Side-chain swaps in a nanobody against MJ1408

The target is the uncharacterized protein MJ1408 from Methanocaldococcus jannaschii.

Target sequence: MSREANPFKKMPTILMPDELMAKALRRGEKVANEMRQKELPWLLKARFVEEHKVRTIASVVADNLQKVIDKTPPVRKLPKFYQEMVEVLVGIDDFKKSMGAFKWASELVRKLGNEYARKIRKARTPQQAGKLRKEFVGRVKSILEQIHPEMAFVAVAREKLKDLPTFKDLPTVVIAGYPNVGKSTLLKKLTGADVEINSYPFTTKGINVGYIGEIQMVDTPGLLDRPLYERNDIELQAILALNYLANLILFIIDASEFCGYTIEEQINLLKEIKDLFKAPIVVAINKIDLVDEERVKEIEEKLKEVGIEEILKISADKDIGLDELKERLKKIAIKEFLKDKDAENKELEC

Starting nanobody, numbered sequentially along the chain: QVQLVESGGGLVQAGGSLRLSCAASGFTFSRYDMAWFRRAPGKEREFVAAISWSGGDTFYTDSVKGRFTISRDHAKNTVSLQMNSLRPEDTAVYYCAAEIGYTPDEYLHTSEYDYWGQGTRVTVSA

The two are predicted to dock like this:
């Protein structure tokens, strides 16, 4: 887990073949104009003009392609969350293949630039020097068109990856539950007034990130707030990437059912999350101020029947039980975070 | 033909505001980063502000941060610079600049931009 910005945020814009070639030709013509100012014999000047034009075009093209490689993190070195998101959103193998194509083209353009520059220095006429430069430009255009599919692929990949959320390397609690059970109110009460909104695939509302001291709290509207069996495979894979972040899941139940979902429906969602996520689950029974104690006991008994051992009773609106919840979340999240760090160390030793 | 045409310059008293506009034509505006540079009398052009082609990232030199706001309008193919709390030190000719694509950390220098406007003069009186 990175403690810094999204590792893909520094990727440059991917230029298409015509765009990159046009930029290179503009820069080449600027250099050519500078070389024409030199006082040189007619043939030597023609050679210098065309040679420097070729070298500039080669540099602009090759450096642009290489910069994409240099500013793109190696996938295998990323935290597992980001590796999974690359696989889900674009495909790791195709991404690696495309970076290889950029490298191949960059190296070939540099090689051809050097080769044609040497040929131009030996040109016997200005016309021959110009013909060699035109041949070089044609070869570069052909190389760029050959990797056009990879350039287009990386352009799409950049757009999908540049807005991935940034998570700190901290104990992390992911909040789940149906809409209107009080998730947003609880997050604000536990973490303070301001939360950060971040993009996440397959939700237009983004995710909300807040903190309790060094505990990272993540609310996922549109992700863990409806039945998971309704998701297509790609959406589900993106949701399950949260397994690499979550040290603890906090599931919120609305005891009053005013959210519009029965306790049975809420427990069914809980069961789906329990089956698909590795992290332990704490359940908070919210809105206890709106129901009697016997109803809360019934809910608690149903939760124990499905294997939930950590149950808290709260009212986010009335500030009931929040201090105990906060302390329980901290203890469990820190314990699980340290446990995951130990497992990561053993995996690296293999 | 690529054209960048600045407008909105003029004379203003210190503490006042101006809004500069740059109309762009002759290229696919949505593919280009846009920037503002300025040249004070006797000095070289210096970076003022830049905005990414998508409009999602903006950058400012330290001396204008919090006072100037860069924005772009894709429907009108314009980039604007809202200049508030103007100071006599802001007196300069302001230039609009454009270049295709975006490379992080490569927006500060005049050599990063191939296309330039003719400039619009801003004078801030004490």
């Amino acid at each position: 887990m990175s403690r810094e910005a999204n590792p893909f945020k520094k990727m440059p814009t991917i230029l298409m073949p015509d765009e990159l070639m046009a930029k290179a030709l503009r820069r080449g013509e600027k250099v050519a104009n500078e070389m024409r100012q030199k006082e040189l014999p007619w043939l030597l000047k023609a050679r210098f003009v065309e040679e420097h034009k070729v070298r500039t075009i080669a540099s602009v093209v090759a450096d642009n392609l290489q910069k994409v490689i240099d500013k793109t993190p190696p996938v295998r070195k990323l935290p597992k969350f980001y590796q999974e998101m690359v696989e889900v959103l674009v495909g790791i193998d195709d991404f690696k293949k495309s970076m290889g194509a950029f490298k191949w083209a960059s190296e070939l353009v540099r090689k051809l630039g050097n080769e044609y520059a040497r040929k131009i220095r030996k040109a016997r006429t200005p016309q021959q020097a110009g013909k060699l430069r035109k041949e070089f430009v044609g070869r570069v255009k052909s190389i760029l068109e050959q990797i056009h599919p990879e350039m287009a692929f990386v352009a799409v990949a950049r757009e999908k990856l540049k807005d991935l959320p940034t998570f700190k390397d901290l104990p992390t609690v992911v909040i789940a539950g149906y809409p209107n059970v009080g998730k947003s109110t609880l997050l604000k009460k536990l973490t303070g007034a301001d939360v950060e909104i971040n993009s996440y695939p397959f939700t237009t509302k983004g995710i909300n990130v807040g903190y309790i001291g060094e505990i990272q709290m993540v609310d996922t509207p549109g992700l863990l707030d409806r039945p998971l069996y309704e998701r297509n495979d790609i959406e589900l894979q993106a949701i399950l990437a949260l397994n690499y972040l979550a040290n603890l899941i906090l599931f919120i139940i609305d005891a009053s059912e005013f959210c519009g979902y029965t306790i049975e429906e809420q427990i069914n969602l809980l069961k789906e999350i329990k089956d698909l996520f590795k992290a332990p689950i704490v359940v908070a029974i919210n809105k206890i101020d709106l129901v009697d104690e016997e109803r809360v006991k019934e809910i608690e008994e149903k939760l124990k029947e499905v294997g939930i051992e950590e149950i808290l009773k709260i009212s986010a609106d009335k500030d009931i039980g929040l201090d105990e919840l906060k302390e329980r979340l901290k203890k469990i999240a820190i314990k699980e975070f340290l446990k995951d760090k130990d497992a990561e160390n053993k995996e690296l030793e293999c | 033909q690529v054209q960048l045409v600045e407008s909105g310059g003029g004379l203003v008293q210190a503490g006042g505001s101006l809004r500069l506009s740059c109309a762009a034509s002759g290229f696919t505006f949505s593919r280009y980063d846009m920037a503002w540079f300025r040249r004070a009398p006797g000095k070289e052009r210096e970076f003022v502000a830049a905005i990414s082609w998508s409009g999602g990232d903006t950058f400012y030199t330290d001396s204008v941060k919090g006072r100037f706001t860069i924005s772009r309008d894709h429907a009108k193919n314009t980039v604007s610079l809202q200049m508030n709390s103007l100071r006599p030190e802001d007196t300069a000719v302001y230039y609009c600049a454009a270049e295709i694509g975006y490379t992080p950390d490569e927006y500060l220098h005049t050599s990063e931009y191939d296309y330039w406007g003719q400039g619009t003069r801003v004078t801030v009186s004490a």

All structures and effects on binding described here are computed predictions, not measurements.

Does p.Glu99Asp/p.Tyr102Ser/p.Glu106Trp damage the interface? The binder's Glu99 forms salt bridges with target Lys23, Arg26 and Arg27, Tyr102 hydrogen-bonds through its backbone to target Thr13, and Glu106 pairs with target Lys67. Yes, predicted binding suffers greatly, and the starting sequence remains the working design. The mutant cannot be placed reliably on the target. Disrupted charge pairing is plausible, but no single swap can be blamed.

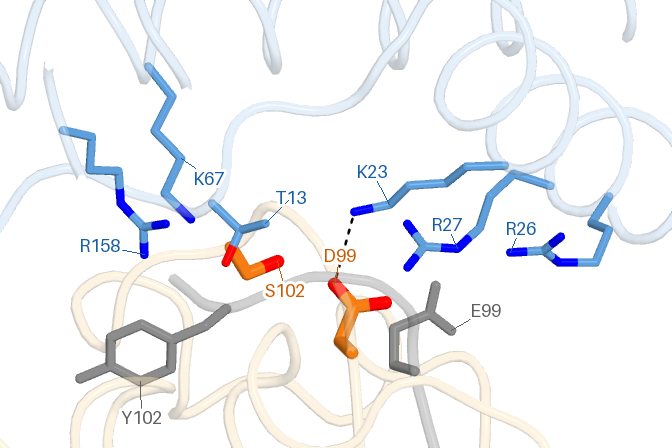
Swaps p.Glu99Asp/p.Tyr102Ser, with old side chains gray, new ones orange, and target residues including Thr13, Lys23, Arg26 and Arg27 blue. Dashes in these pictures mark polar contacts in a single prediction; the discussion ignores those that don't recur across predictions.

Does p.Asp33Glu/p.Ser54Tyr/p.Tyr102Trp/p.Glu112Tyr outperform the working design? Binder Asp33 and Ser54 make no lasting contact, Tyr102 bonds to target Thr13, and Glu112 grazes target Arg27. Yes, it is predicted to bind better, and all four swaps carry forward. Trp102 keeps the backbone bonds, Tyr112's backbone hydrogen-bonds to Arg27, Tyr54 brushes target Lys162, and Glu33 stays unengaged. The added bond or larger ring may help, though neither is isolated.

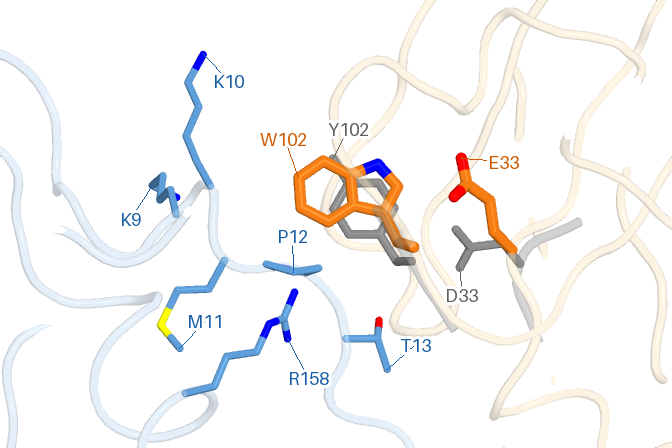
Swaps p.Asp33Glu/p.Tyr102Trp, with target Lys9 through Thr13 and Arg158.

What happens to affinity with p.Trp102Tyr/p.Pro104Gln? Binder Trp102 bonds to target Thr13, while Pro104 rests against target Lys10, Pro12 and Lys71. Predicted affinity falls sharply, and the mutant is dropped. Tyr102 lies against Lys10 and Pro12 but loses the backbone-to-backbone bond with Thr13, and Gln104 only skims the lysines. Since tyrosine made that bond originally, losing the rigid proline may be what unsettles the loop.

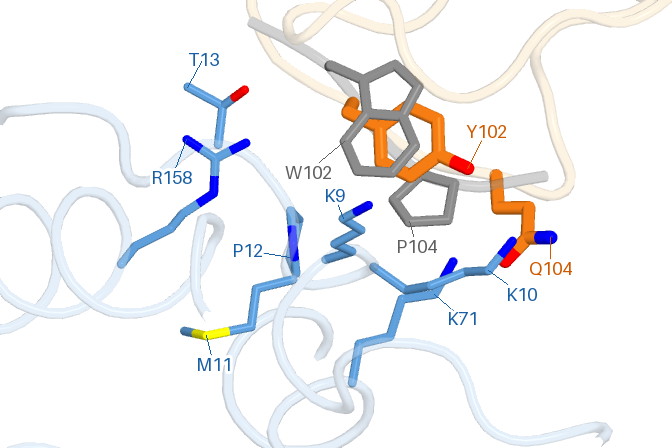
Swaps p.Trp102Tyr/p.Pro104Gln, with target Lys10, Pro12, Thr13 and Lys71.

Will p.Tyr54Glu/p.Ile100Lys let the binder engage more strongly? Its Tyr54 brushes target Lys162, and Ile100 nestles against target Leu15 and Glu19. No, modelled binding is weaker, so neither swap is kept. Glu54 pairs with Lys162 but approaches the target's like-charged Glu159, while Lys100 retains isoleucine's neighbours. Either that repulsion or a charge beside nonpolar Leu15 could be responsible.

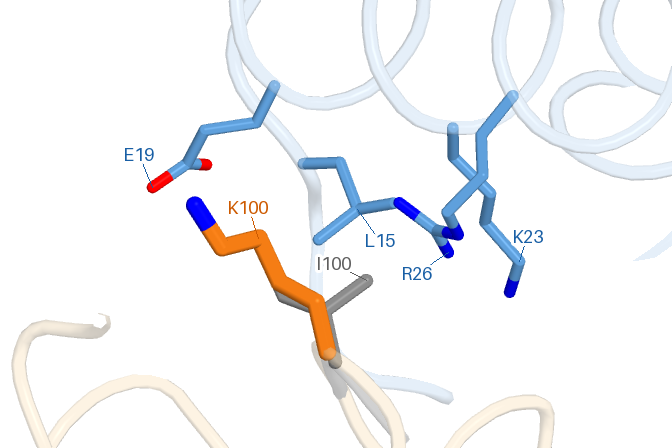
Swap p.Ile100Lys, with target Leu15, Glu19, Lys23 and Arg26.

Does p.Ser52Thr/p.Tyr54Glu harm the interface? Binder Ser52 has no stable partner, and Tyr54 lightly touches target Lys162. No, predicted binding benefits, and this becomes the working design. Thr52 remains unengaged, while Glu54 forms salt bridges with target Arg158 and Lys162 despite nearby Glu159. An acid plausibly suits this basic patch, which makes Lys100 the likelier problem in the previous mutant.

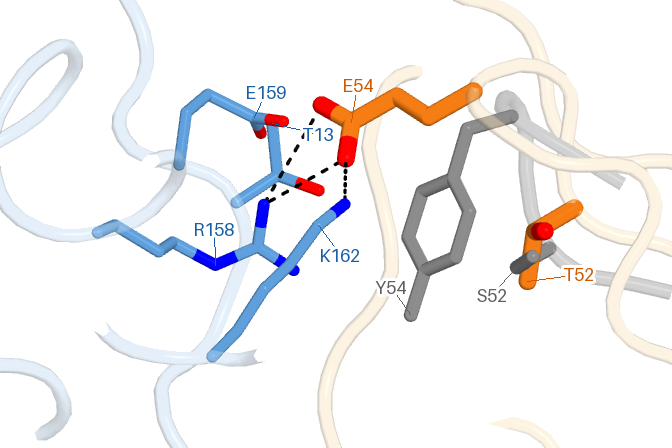
Swaps p.Ser52Thr/p.Tyr54Glu, with target Arg158, Glu159 and Lys162.

Does p.Thr52Ser/p.His109Pro, at two binder positions without lasting target contacts, beat the working design? No, it is predicted to bind far worse and is discarded. Neither new residue engages the target, although binder Pro104 and Glu106 lose packing against target Lys71 and Lys67, respectively. The contacts hardly explain so large a drop; proline may distort the CDR3 loop.

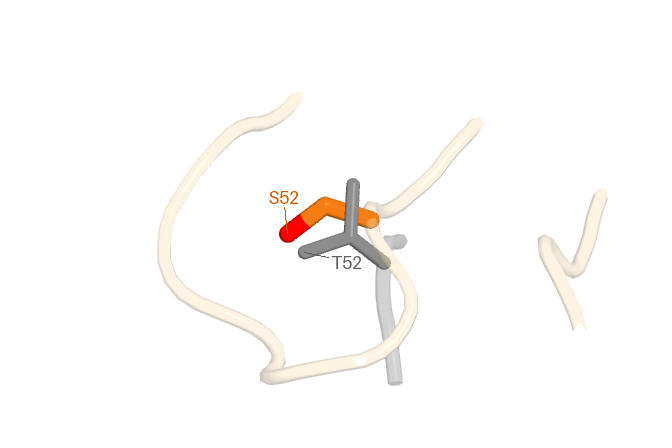
Swap p.Thr52Ser, with no target residue near enough to draw.

How does affinity respond to p.Thr52Ser/p.Gly55Ser/p.Tyr112Phe? Of these binder residues, only Tyr112 has a steady partner, target Arg27. Computed affinity holds about steady, and the working design stands. Ser55 grazes target Lys162, with which binder Asp57 now pairs. Phe112 keeps the backbone bond to Arg27, suggesting that tyrosine's hydroxyl is dispensable.

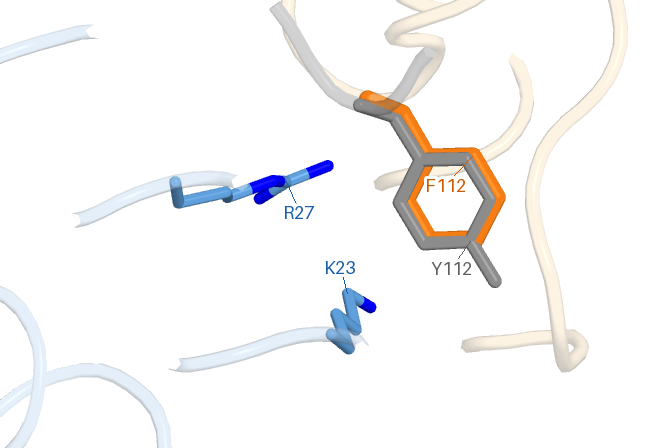
Swap p.Tyr112Phe, with target Lys23 and Arg27.

Will p.Tyr32Trp/p.Thr52Ser tighten binding, given that neither old residue consistently reaches the target? No, the mutant is expected to bind about as strongly and is not adopted. Both new residues also lack steady contacts. Changes elsewhere may cancel out: binder Phe29 gains packing against target Glu19, for example, while Pro104 loses it against target Lys10.

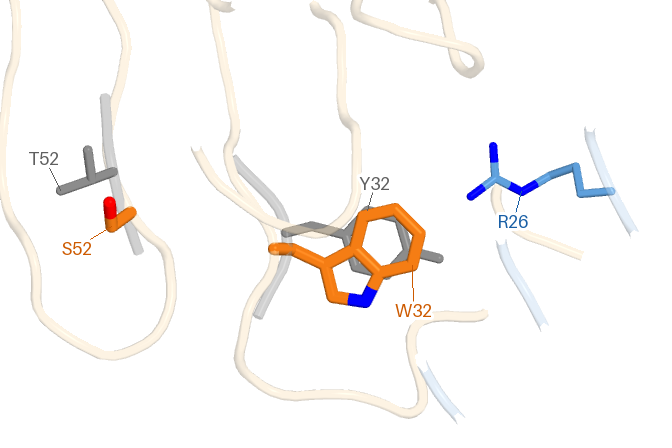
Swaps p.Tyr32Trp/p.Thr52Ser, with target Arg26.

Is p.Thr52Ser/p.Ile100Met damaging? Binder Thr52 is unengaged, while Ile100 now lies against target Leu15, Glu19 and Lys23. Yes, predicted binding suffers slightly, so the working design stays. Met100 reaches Leu15 and Glu19 but no longer Lys23. Flexible methionine may fill this site less well than branched isoleucine, though that swap is not tested alone.

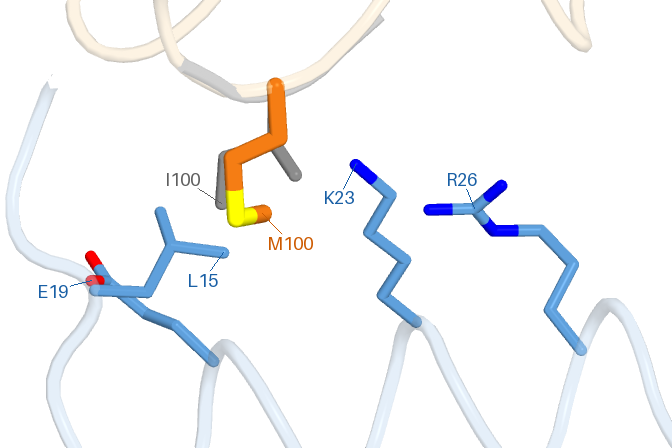
Swap p.Ile100Met, with target Leu15, Glu19 and Lys23.

Does p.Thr52Ser/p.Glu106Asp bind better than the working design? Binder Thr52 has no partner, while Glu106 both leans on and forms a salt bridge with target Lys67. No, they are predicted to perform alike, and nothing carries forward. Ser52 stays unengaged, and the shorter Asp106 keeps the bridge without the packing, which suggests that this packing adds little.

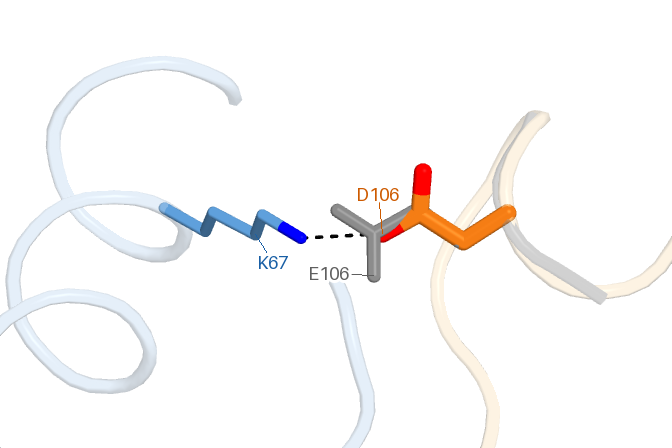
Swap p.Glu106Asp, with target Lys67.

What does p.Phe29Leu/p.Thr52Ser/p.Gly55Ser/p.Thr103Asn do to affinity? Binder Thr103 skims target Pro12 and Lys67, and the other three make no lasting contact. Predicted affinity rises slightly, and all four swaps enter the working design. Asn103 keeps the same light touch, Ser55 brushes target Lys162, and binder Asp57 gains a salt bridge to that lysine. This bridge also appeared in mutants that did not improve, so the contacts leave the gain unexplained.

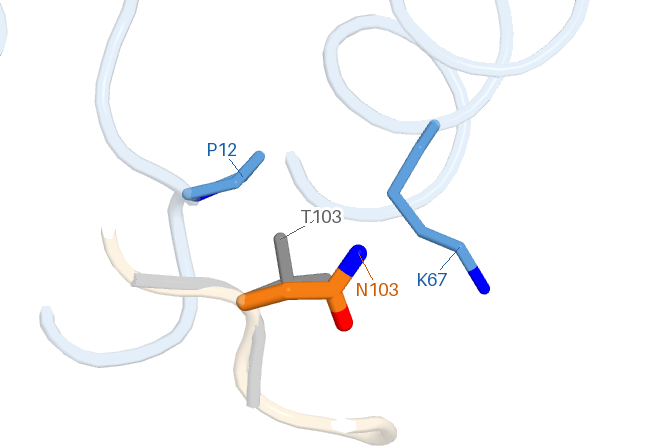
Swap p.Thr103Asn, with target Pro12 and Lys67.

Will p.Ile100Asp, replacing a side chain seated against target Leu15 and Glu19, make the binder hold more strongly? No, modelled binding is far weaker, and isoleucine stays. Asp100 loses that packing and puts a negative charge near Glu19, while binder Glu99 loses its bridge to target Arg27. This lone swap accounts for the drop, probably through repulsion and lost hydrophobic contact.

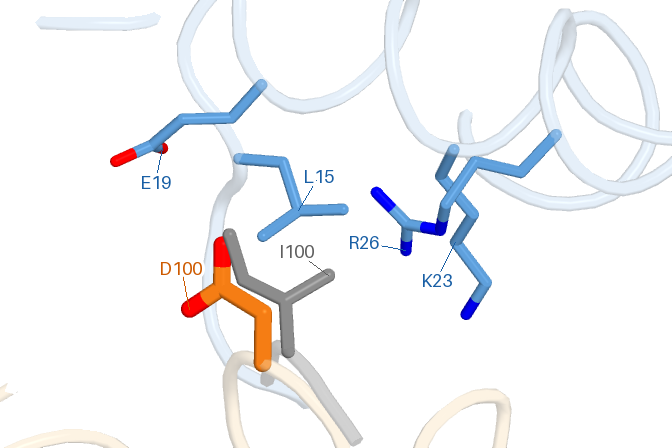
Swap p.Ile100Asp, with target Leu15, Glu19 and Lys23.

Does p.Tyr112Leu/p.Asp114Glu hurt the interface? Binder Tyr112's backbone bonds to target Arg27, and Asp114 pairs with target Arg26 and Arg27. Yes, predicted binding suffers severely, and the mutant is set aside. Leu112 merely grazes Arg27. Glu114 keeps both bridges, but binder Glu99 loses its bridge to Arg26. The longer acid or the missing ring may disturb the arrangement around these arginines.

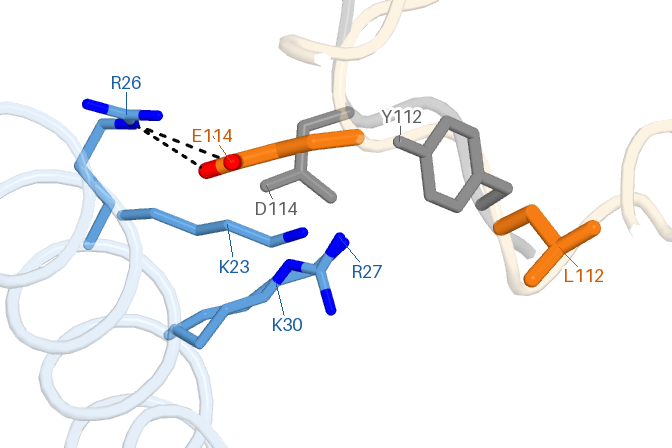
Swaps p.Tyr112Leu/p.Asp114Glu, with target Arg26, Arg27 and Lys30.

Does p.Ser52Asn/p.Asp57Ser/p.Asn103Thr surpass the working design? Binder Ser52 is unengaged, Asp57 pairs with target Lys162, and Asn103 skims target Pro12 and Lys67. No, their computed binding is similar, and the working design is retained. Asn52 and Ser57 have no steady partners, while Thr103 settles against Pro12. Either the lost bridge matters little or new packing offsets it.

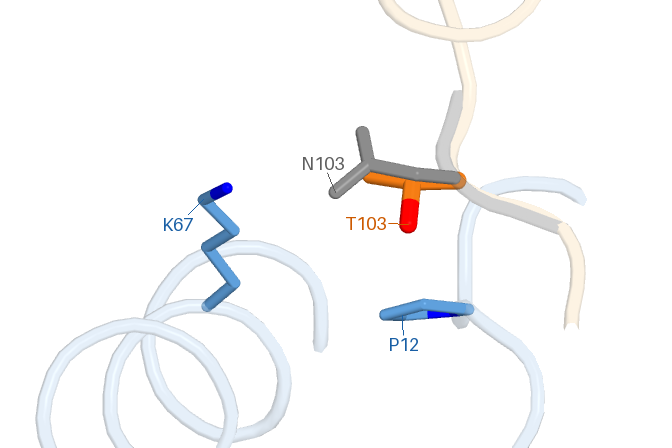
Swap p.Asn103Thr, with target Pro12 and Lys67.

The best design overall carries p.Phe29Leu/p.Asp33Glu/p.Ser54Glu/p.Gly55Ser/p.Tyr102Trp/p.Thr103Asn/p.Glu112Tyr. It is predicted to bind far better than the start, with a confidently modelled interface.

Final sequence: QVQLVESGGGLVQAGGSLRLSCAASGFTLSRYEMAWFRRAPGKEREFVAAISWESGDTFYTDSVKGRFTISRDHAKNTVSLQMNSLRPEDTAVYYCAAEIGWNPDEYLHTSYYDYWGQGTRVTVSA

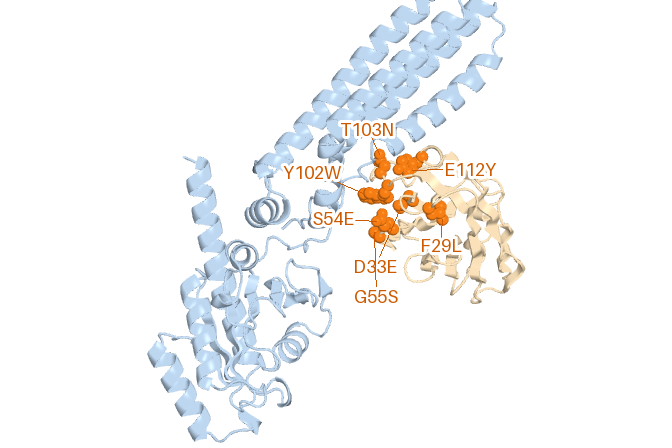
The whole final complex, with the target pale blue, the binder pale orange, and side chains that differ from the start as orange spheres.

Against this largely basic site, the predictions favor well-placed acids around a few packing residues, mostly in CDR3. Binder Glu99 and Asp114 pair with target Arg26 and Arg27, Asp105 with target Lys67 and Lys71, and Arg31 with target Glu19, while Tyr115 rests on Arg26. Glutamate is also favored at binder position 54, although it arrived with another swap and its salt bridges do not persist in the final model.

For packing, the predictions favor isoleucine at binder position 100 against target Leu15, tryptophan at 102 along target Lys10 to Pro12 with its backbone bonded to Thr13, proline at 104, and an aromatic ring at 112. They argue most directly against charge at 100, especially an acid. On the less certain evidence of combined swaps, they also discourage replacing Pro104, putting proline at 109, or changing the length of the acids at 99 and 114.